# Mutational Analysis of a Helical Minibinder against the LDOC1-like Protein

An arginine marked one edge of the site studied here, a positive charge beside a largely greasy helical groove. It belonged to the target, the protein LDOC1-like, and the binder was an 88-residue minibinder. All structures, and the direction of every change in binding, were computed and never tested by measurement.

Target sequence: MDALAVMMQDLLTQNRALRRENKELMDQVRRLLCEKANLLAQVRPPACPVAFPETFKGDSARLPEFLIQAASYMRFFEARFSNDTLKVAFLISRLSGPAEEWVVPYIERESPILSHYEGFVDALKRAFGRNG

Starting binder sequence: SEEERKQIKQVLRELRNPLDQFPASGDVSAKEVIKILKKLQQKVESNGGPGGRWMAKVIKLFINMLEEDAEDDELEEIFRRRRRRRRR

Folding the sequences together gives this model.
């Protein structure tokens, strides 16, 4: 009886210690992200260290910059973008004007490219890319 | 059809607005954005038109991503409350 009660208290103490360690690790991650943002602010304006992609309206001169901005953002937030469907959806959320019009039929048909990031990017390049 | 494509465009625009609030590294209230997205999800599911399955899936994926961020904030608040209780 007393031995069981002592073992339960020990397990509760260990549980609290593990939760404390997890919190300290999360705090360390937050501090490192803040330090990274501060260092980048010394080189750039003090905002999010990676620019949120501007909307793409179908101007082929802007397509390379749009793709770089989007790829950089998703790379910085890689943990959030673990799924190709989510990556494609993120790109689609940045489309407006003629680019929005272009993608609507793909959504209506539920095209398979909506779940393949590289395939979607290739389709976007074919539709709006400069040919040289 | 033309009407259904208009509905798809409307959903895309309604998705864009809450996501624009998201880029501040999640310092914006994730719970408020989640609330907006859940309302949009219900609207899309009730319409049932072409593309609705994909749009509902996408909204769900964004909600799940934001809910993970909200859980991290709750863990941080729990740790702060633990400091206030003092352990001897």
């Amino acid at each position: 009886m007393d031995a069981l009660a002592v073992m339960m208290q020990d397990l509760l103490t260990q549980n609290r210690a593990l939760r404390r360690e997890n919190k300290e690790l999360m705090d360390q991650v937050r501090r490192l992200l803040c330090e990274k943002a501060n260092l980048l602010a010394q080189v750039r304006p003090p905002a999010c260290p990676v620019a949120f992609p501007e909307t793409f309206k179908g101007d082929s001169a802007r397509l390379p910059e749009f793709l770089i901005q989007a790829a950089s953002y998703m790379r910085f937030f890689e943990a959030r973008f673990s799924n190709d469907t989510l990556k494609v959806a993120f790109l689609i959320s940045r489309l407006s004007g003629p680019a929005e019009e272009w993608v609507v039929p793909y959504i209506e048909r539920e095209s398979p490219i909506l779940s393949h990031y590289e395939g979607f990017v290739d389709a976007l390049k074919r539709a709006f890319g400069r040919n040289g | 059809s033309e009407e259904e494509r208009k509905q798809i465009k409307q959903v895309l625009r309604e998705l864009r607005n809450p996501l624009d609030q998201f880029p501040a590294s999640g310092d914006v209230s994730a719970k408020e954005v989640i609330k907006i997205l859940k309302k949009l999800q219900q609207k899309v599911e009730s319409n049932g038109g072409p593309g609705g399955r994909w749009m509902a899936k996408v909204i769900k994926l964004f909600i799940n991503m934001l809910e993970e961020d909200a859980e991290d904030d709750e863990l941080e608040e729990i740790f702060r409350r633990r400091r206030r209780r003092r352990r001897r």

The arginine was the target's R80. In the starting model, the binder's F22 and M65 lay against it and D69 paired with its charge. Helix 3 of the binder, through W54, V58, L61 and F62, covered a hydrophobic strip that included the target's L86, A89, I92 and I107. Helix 1 ran beside an acidic rim, where R5 paired with the target's E108, K9 with E101, and R13 and R16 with E100. Each variant below was compared with the template, the best design up to that point.

## 1. D69E + L75N

Both mutations lay on helix 3. D69 formed a salt bridge with the target's R80, while L75 had no lasting contact with the target. For binding to the target, D69E + L75N was predicted to be inconsequential, and the template was kept. E69 preserved the salt bridge and also rested against R80; N75 remained free of the target. The retained negative charge probably explained the tolerance at position 69.

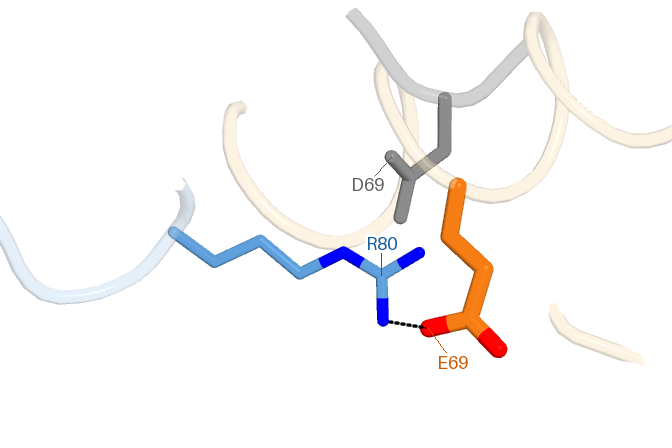
Close-up of D69E, with the old side chain in gray, the new one in orange and the target's R80 in blue. In every panel, a dashed line is a polar contact in that particular model; the text counts only contacts that most of the models share.

## 2. S25E + E76W

S25 sat in a loop and E76 on helix 3, and neither held on to the target. The computed outcome for binding was no change, so neither mutation was carried forward. E25 and W76 stayed as detached as their predecessors. Even a large aromatic side chain could add little, it seemed, where it met no partner.

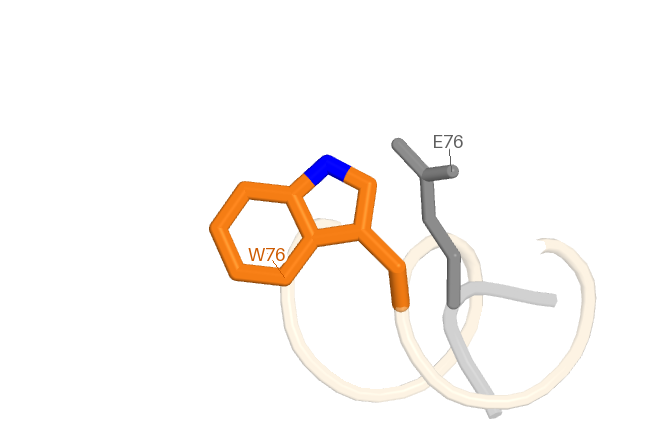
Close-up of E76W, with the old binder laid onto the new pose and no target residue close enough to be drawn.

## 3. L19F + D72R

L19, on helix 1, only grazed the target's F52 and S93; D72, on helix 3, had no settled contact. Against the template, the variant's predicted binding was judged worse, and the template stood. F19 made equally light contact with F52 and R94, while R72 came close to the target's R80. The binder also shifted, and W54 lost its contacts with E110. Repulsion between the two arginines may have contributed, though the mutations were not separated.

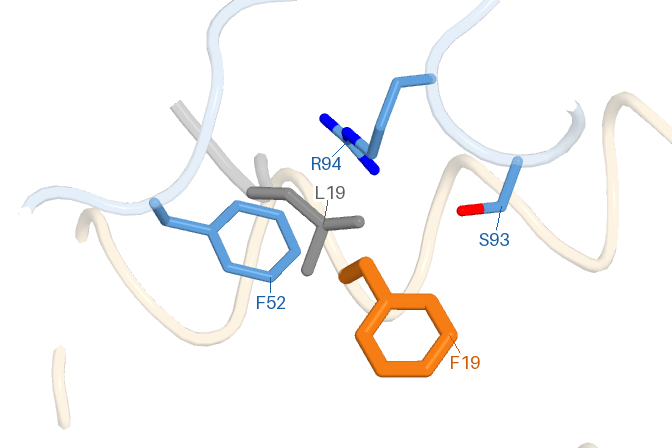
Close-up of L19F, with the target's F52, S93 and R94.

## 4. F62H + F79L

On helix 3, F62 was buried against the target's L86 and A89, whereas F79, further along, touched nothing consistently. For binding to the target, F62H + F79L was predicted to be harmful, and the template was retained. H62 kept only faint contact with L86 and A89, although L79 gained a hold on L33. W54 again lost E110. Histidine's greater polarity probably suited the greasy surface less well than phenylalanine, but the pair could not be untangled.

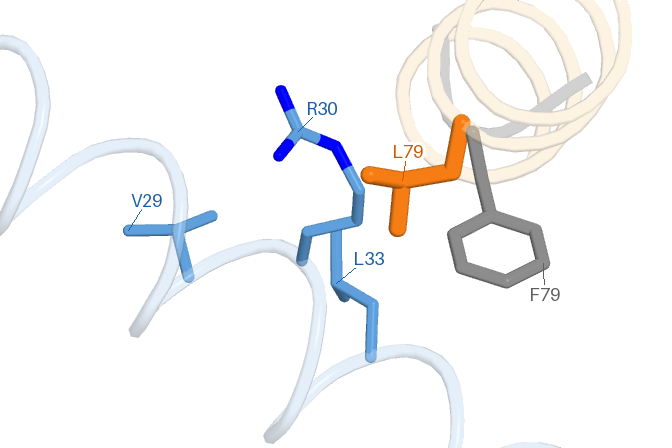
Close-up of F79L, with the old binder laid onto the new pose and the target's V29, R30 and L33.

## 5. R5Y + M65D

R5, on helix 1, lay against the target's V104 and P105 and formed a salt bridge with E108. M65, on helix 3, rested on R80. The predicted outcome for binding was a large decline, and the template was unchanged. Y5 kept V104 but not the salt bridge, and D65 exchanged its contact with R80 for a hydrogen bond to S82. The binder moved: new contacts appeared, including a salt bridge between its E32 and the target's K36, while R53 and W54 lost their backbone hydrogen bonds to E110. Loss of the positive charge facing E108 was a likely contributor, but the share of each mutation was unknown.

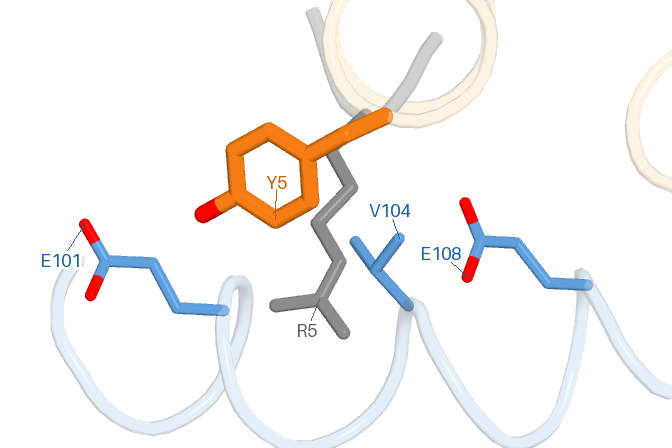
Close-up of R5Y, with the old binder laid onto the new pose and the target's E101, V104 and E108.

## 6. R13K + F79H

R13, on helix 1, paired with the target's E100; F79, on helix 3, had no steady partner. The variant's modelled binding was judged equivalent to that of the template, which was kept. K13 made only slight contact with E100, H79 found no partner, and the neighbouring L12 moved onto E100. Lysine kept the positive charge near the acidic rim, which may have been sufficient.

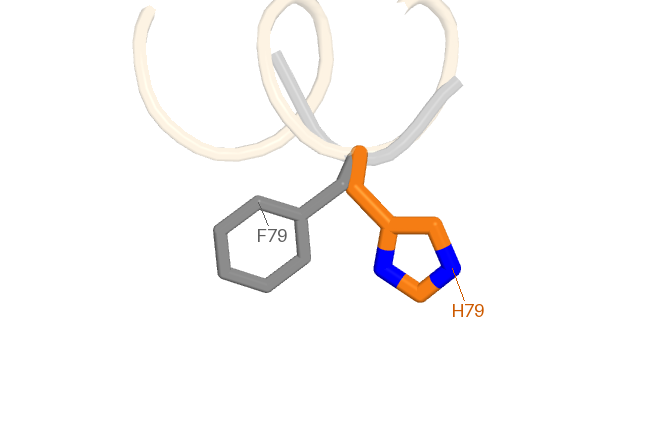
Close-up of F79H, with the old binder laid onto the new pose and no target residue close enough to be drawn.

## 7. D20M + L75F

D20, on helix 1, formed a salt bridge with the target's R94, and L75, on helix 3, was unengaged. For binding to the target, D20M + L75F was expected to be inconsequential; the template remained. M20 lay against F52 instead, the backbone of R16 gained a hydrogen bond to R94, and F75 stayed unengaged. Hydrophobic contact with F52 may have offset the lost charge pair.

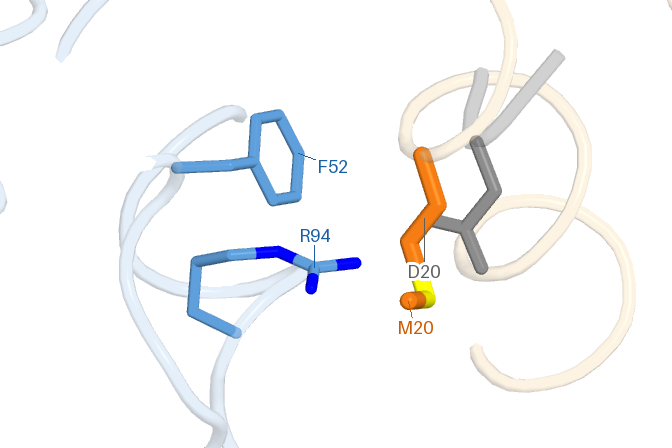
Close-up of D20M, with the old binder laid onto the new pose and the target's F52 and R94.

## 8. R13Y + G51V

R13 paired with the target's E100, and G51, in the loop before helix 3, lightly met I107, E108 and E110. The computed outcome for binding was a decline, and the template was kept. Y13 brushed E100 without a salt bridge, and V51 no longer met I107. Nearby, P50 lost E108, and R53 and W54 lost their backbone hydrogen bonds to E110. Tyrosine lacked the charge that lysine had preserved at position 13, but bulk at position 51 could equally have mattered.

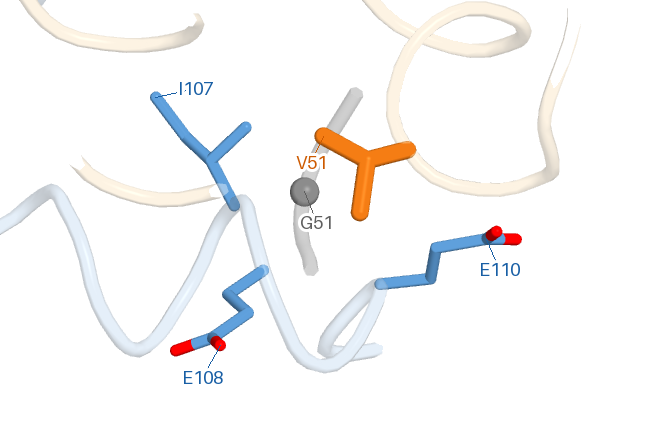
Close-up of G51V, with the target's I107, E108 and E110.

## 9. D69N + E76Q

D69 again held the target's R80 through a salt bridge, and E76 was without a steady contact. Predicted binding of the variant was judged equivalent to the template's, and nothing was carried forward. N69 replaced the salt bridge with a hydrogen bond and lay against R80; Q76 remained unattached. A polar, uncharged side chain apparently served R80 adequately here.

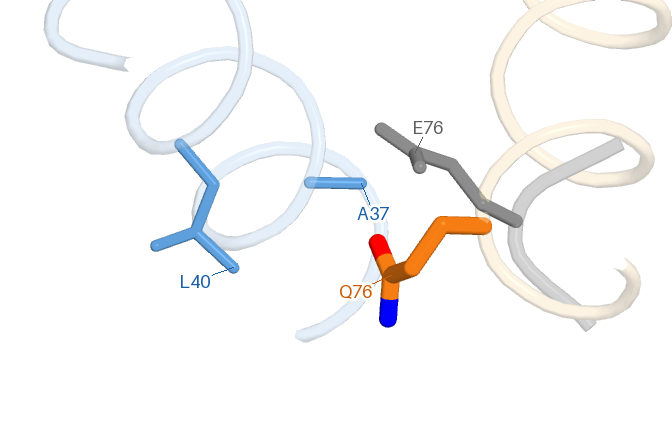
Close-up of E76Q, with the old binder laid onto the new pose and the target's A37 and L40.

## 10. D20K + G51P

D20 paired with the target's R94, while G51 made light contact with I107, E108 and E110. For binding to the target, D20K + G51P was predicted to be inconsequential, and the template was kept. K20 settled against F52, and P51 still skimmed I107 and E108. P23 gained Y73 and F77, whereas P50 lost E108 and W54 lost its packing against E110. These gains may have balanced the losses; the contacts did not settle the matter.

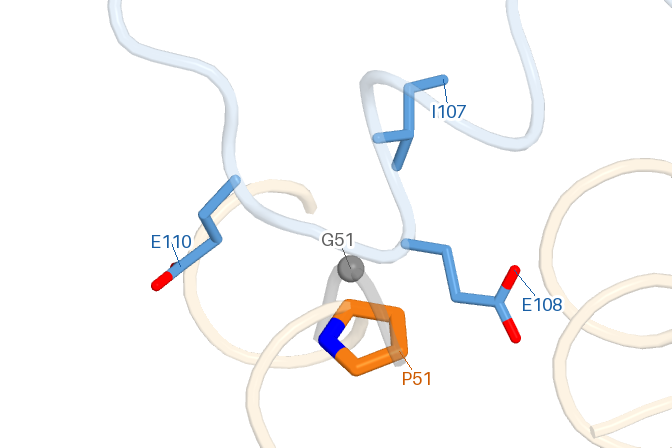
Close-up of G51P, with the target's I107, E108 and E110.

## 11. D20E + D69N

Here both mutated residues were acids paired with target arginines, D20 with R94 and D69 with R80. The modelled outcome for binding was no change, and the template stayed in place. E20 kept its salt bridge and added contact with F52, while N69 only lightly met R80. The charge retained at position 20 may have helped to offset the weaker contact at position 69.

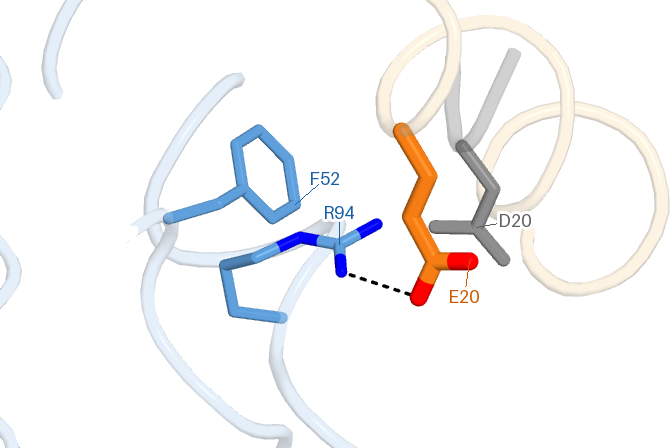
Close-up of D20E, with the target's F52 and R94.

## 12. F22R + P23A

At the end of helix 1, F22 lay against the target's R80 and P23 against F52. The variant's predicted binding was judged better than the template's, and both mutations were carried forward. R22 made no lasting contact, A23 kept F52, and F79 on helix 3 now reached C34. The small hydrophobic alanine evidently sufficed beside F52, but the contacts did not explain the gain or assign it to either mutation.

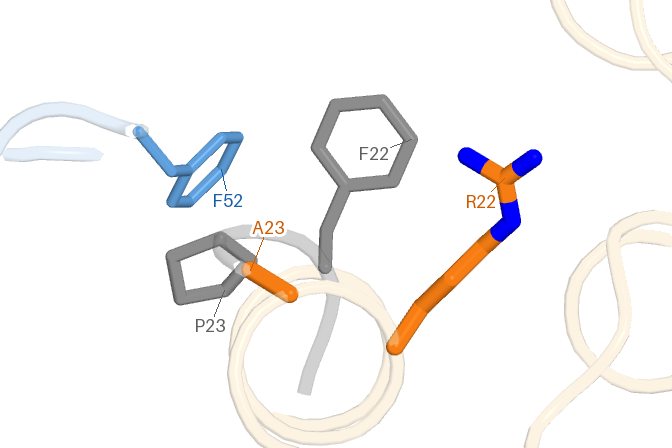
Close-up of F22R and P23A, with the old binder laid onto the new pose and the target's F52.

## 13. E68Y + D69Y

In the new template, E68 and D69 on helix 3 both formed salt bridges with the target's R80. For binding to the target, E68Y + D69Y was predicted to be inconsequential, and the template was kept. Y68 lay against R80 and Y69 against F77, while F79 lost C34. Aromatic contact may have compensated for the missing negative charges.

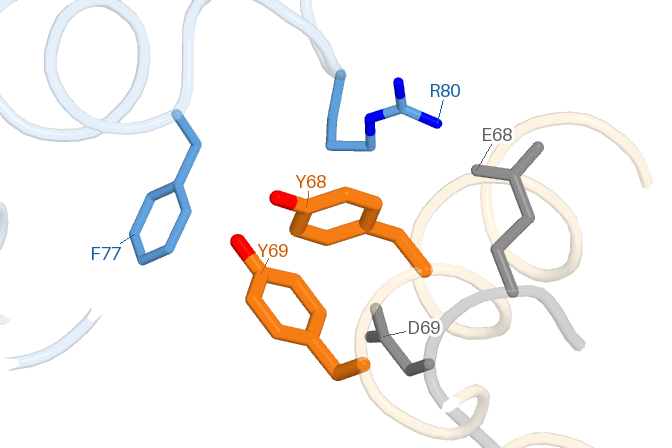
Close-up of E68Y and D69Y, with the old binder laid onto the new pose and the target's F77 and R80.

## 14. V58M + L61F

These helix 3 residues faced the hydrophobic strip, V58 against the target's A89 and L61 against T85 and L86. The computed outcome for binding was an improvement, and both mutations entered the template. M58 covered A89, I92 and S93; F61 kept L86 and exchanged T85 for F81. F62 also gained S93, although R53 and W54 lost their backbone hydrogen bonds to E110. The larger hydrophobic side chains probably filled the groove more fully, but their contributions were not separated.

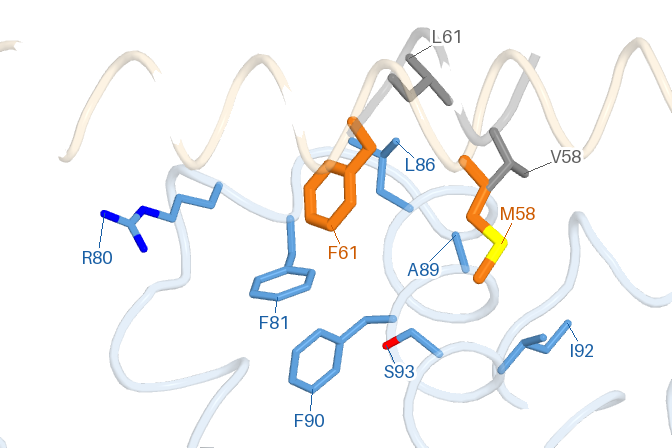
Close-up of V58M and L61F, with the target's R80, F81, L86, A89, F90, I92 and S93.

## 15. S25K + F62H

S25 remained clear of the target, and F62 now lay against F90 and S93. Predicted binding was judged equivalent to that of the template, which was kept. K25 found no partner. H62 formed a hydrogen bond with S93, and F61 gained F90, while M58 lost I92 and S93. The polar contact with S93 may have compensated for the lost phenylalanine packing.

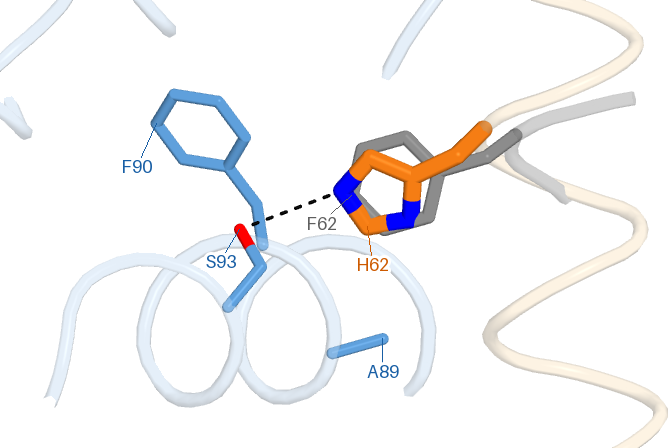
Close-up of F62H, with the target's A89, F90 and S93.

## 16. K9R + W54Y

K9, on helix 1, lay against the target's E101 and V104 and formed a salt bridge with E101. W54, on helix 3, was buried against A89, I92, I107 and L114. For binding to the target, K9R + W54Y was predicted to be inconsequential, and the template was kept. R9 reproduced the contacts of K9. Y54 retained those of W54 and added a side-chain hydrogen bond to the backbone of A89. Preserved charge and aromaticity probably accounted for the tolerance.

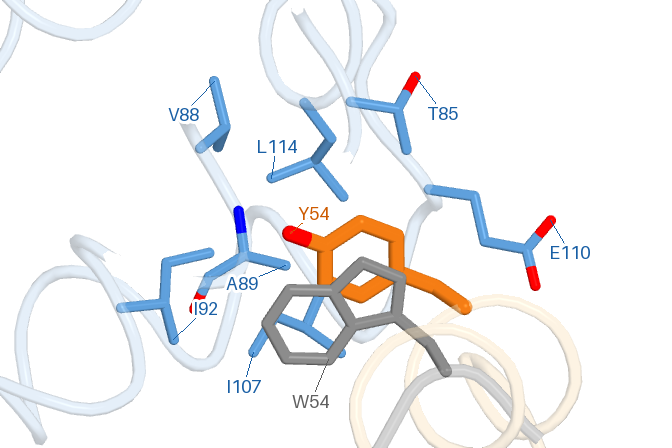
Close-up of W54Y, with the target's T85, V88, A89, I92, I107, E110 and L114.

## 17. E68K + R82Q

E68 paired with the target's R80, and R82, near the end of helix 3, had no lasting contact. The predicted outcome for binding was no change, and neither mutation was adopted. K68 lost R80, as its like charge would suggest. Q82 reached C34, while F79 lost L33.

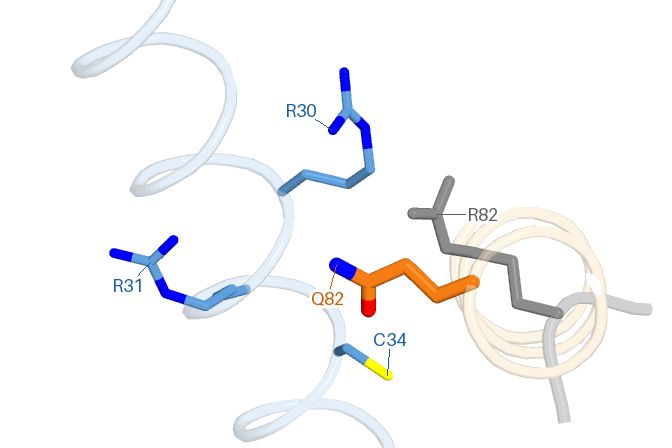
Close-up of R82Q, with the target's R30, R31 and C34.

## The resulting design

The overall best design carried F22R + P23A and V58M + L61F, and its binding was predicted to be far better than that of the starting binder.

Final binder sequence: SEEERKQIKQVLRELRNPLDQRAASGDVSAKEVIKILKKLQQKVESNGGPGGRWMAKMIKFFINMLEEDAEDDELEEIFRRRRRRRRR

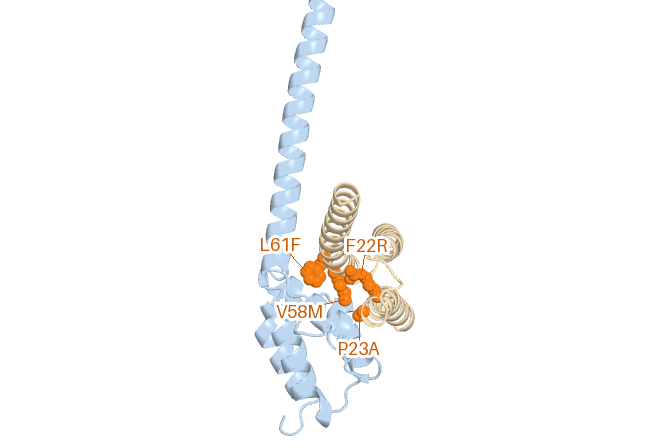
The whole final complex, with the target in pale blue, the binder in pale orange and the side chains that differ from the start shown as orange spheres.

## What this target wanted from a binder

The predictions favoured a hydrophobic face on helix 3. Position 54 needed a large aromatic, with tryptophan and tyrosine both accepted, against A89, I92, I107 and L114. Methionine at 58 and phenylalanine at 61 suited the adjoining groove, though they were only tested together. Phenylalanine at 62 was a sound choice; histidine there accompanied a decline in the first template but was tolerated in the later one.

Along the acidic rim, positive side chains were favoured. Lysine or arginine served at position 9 facing E101, and arginine at position 5 matched E108. Position 13 accepted lysine, whereas tyrosine there coincided with a decline when joined to G51V. Alanine at 23 was enough to meet F52.

The arginines R80 and R94 were more permissive. Positions 20, 68 and 69 tolerated changes of charge or polarity, so their salt bridges appeared useful but not essential. The predictions advised against combining the loss of positive charge at 5 with an acid at 65, and cautioned against an arginine at 72 close to R80. Because mutations were made in pairs, these cautions applied to the combinations more securely than to any single residue.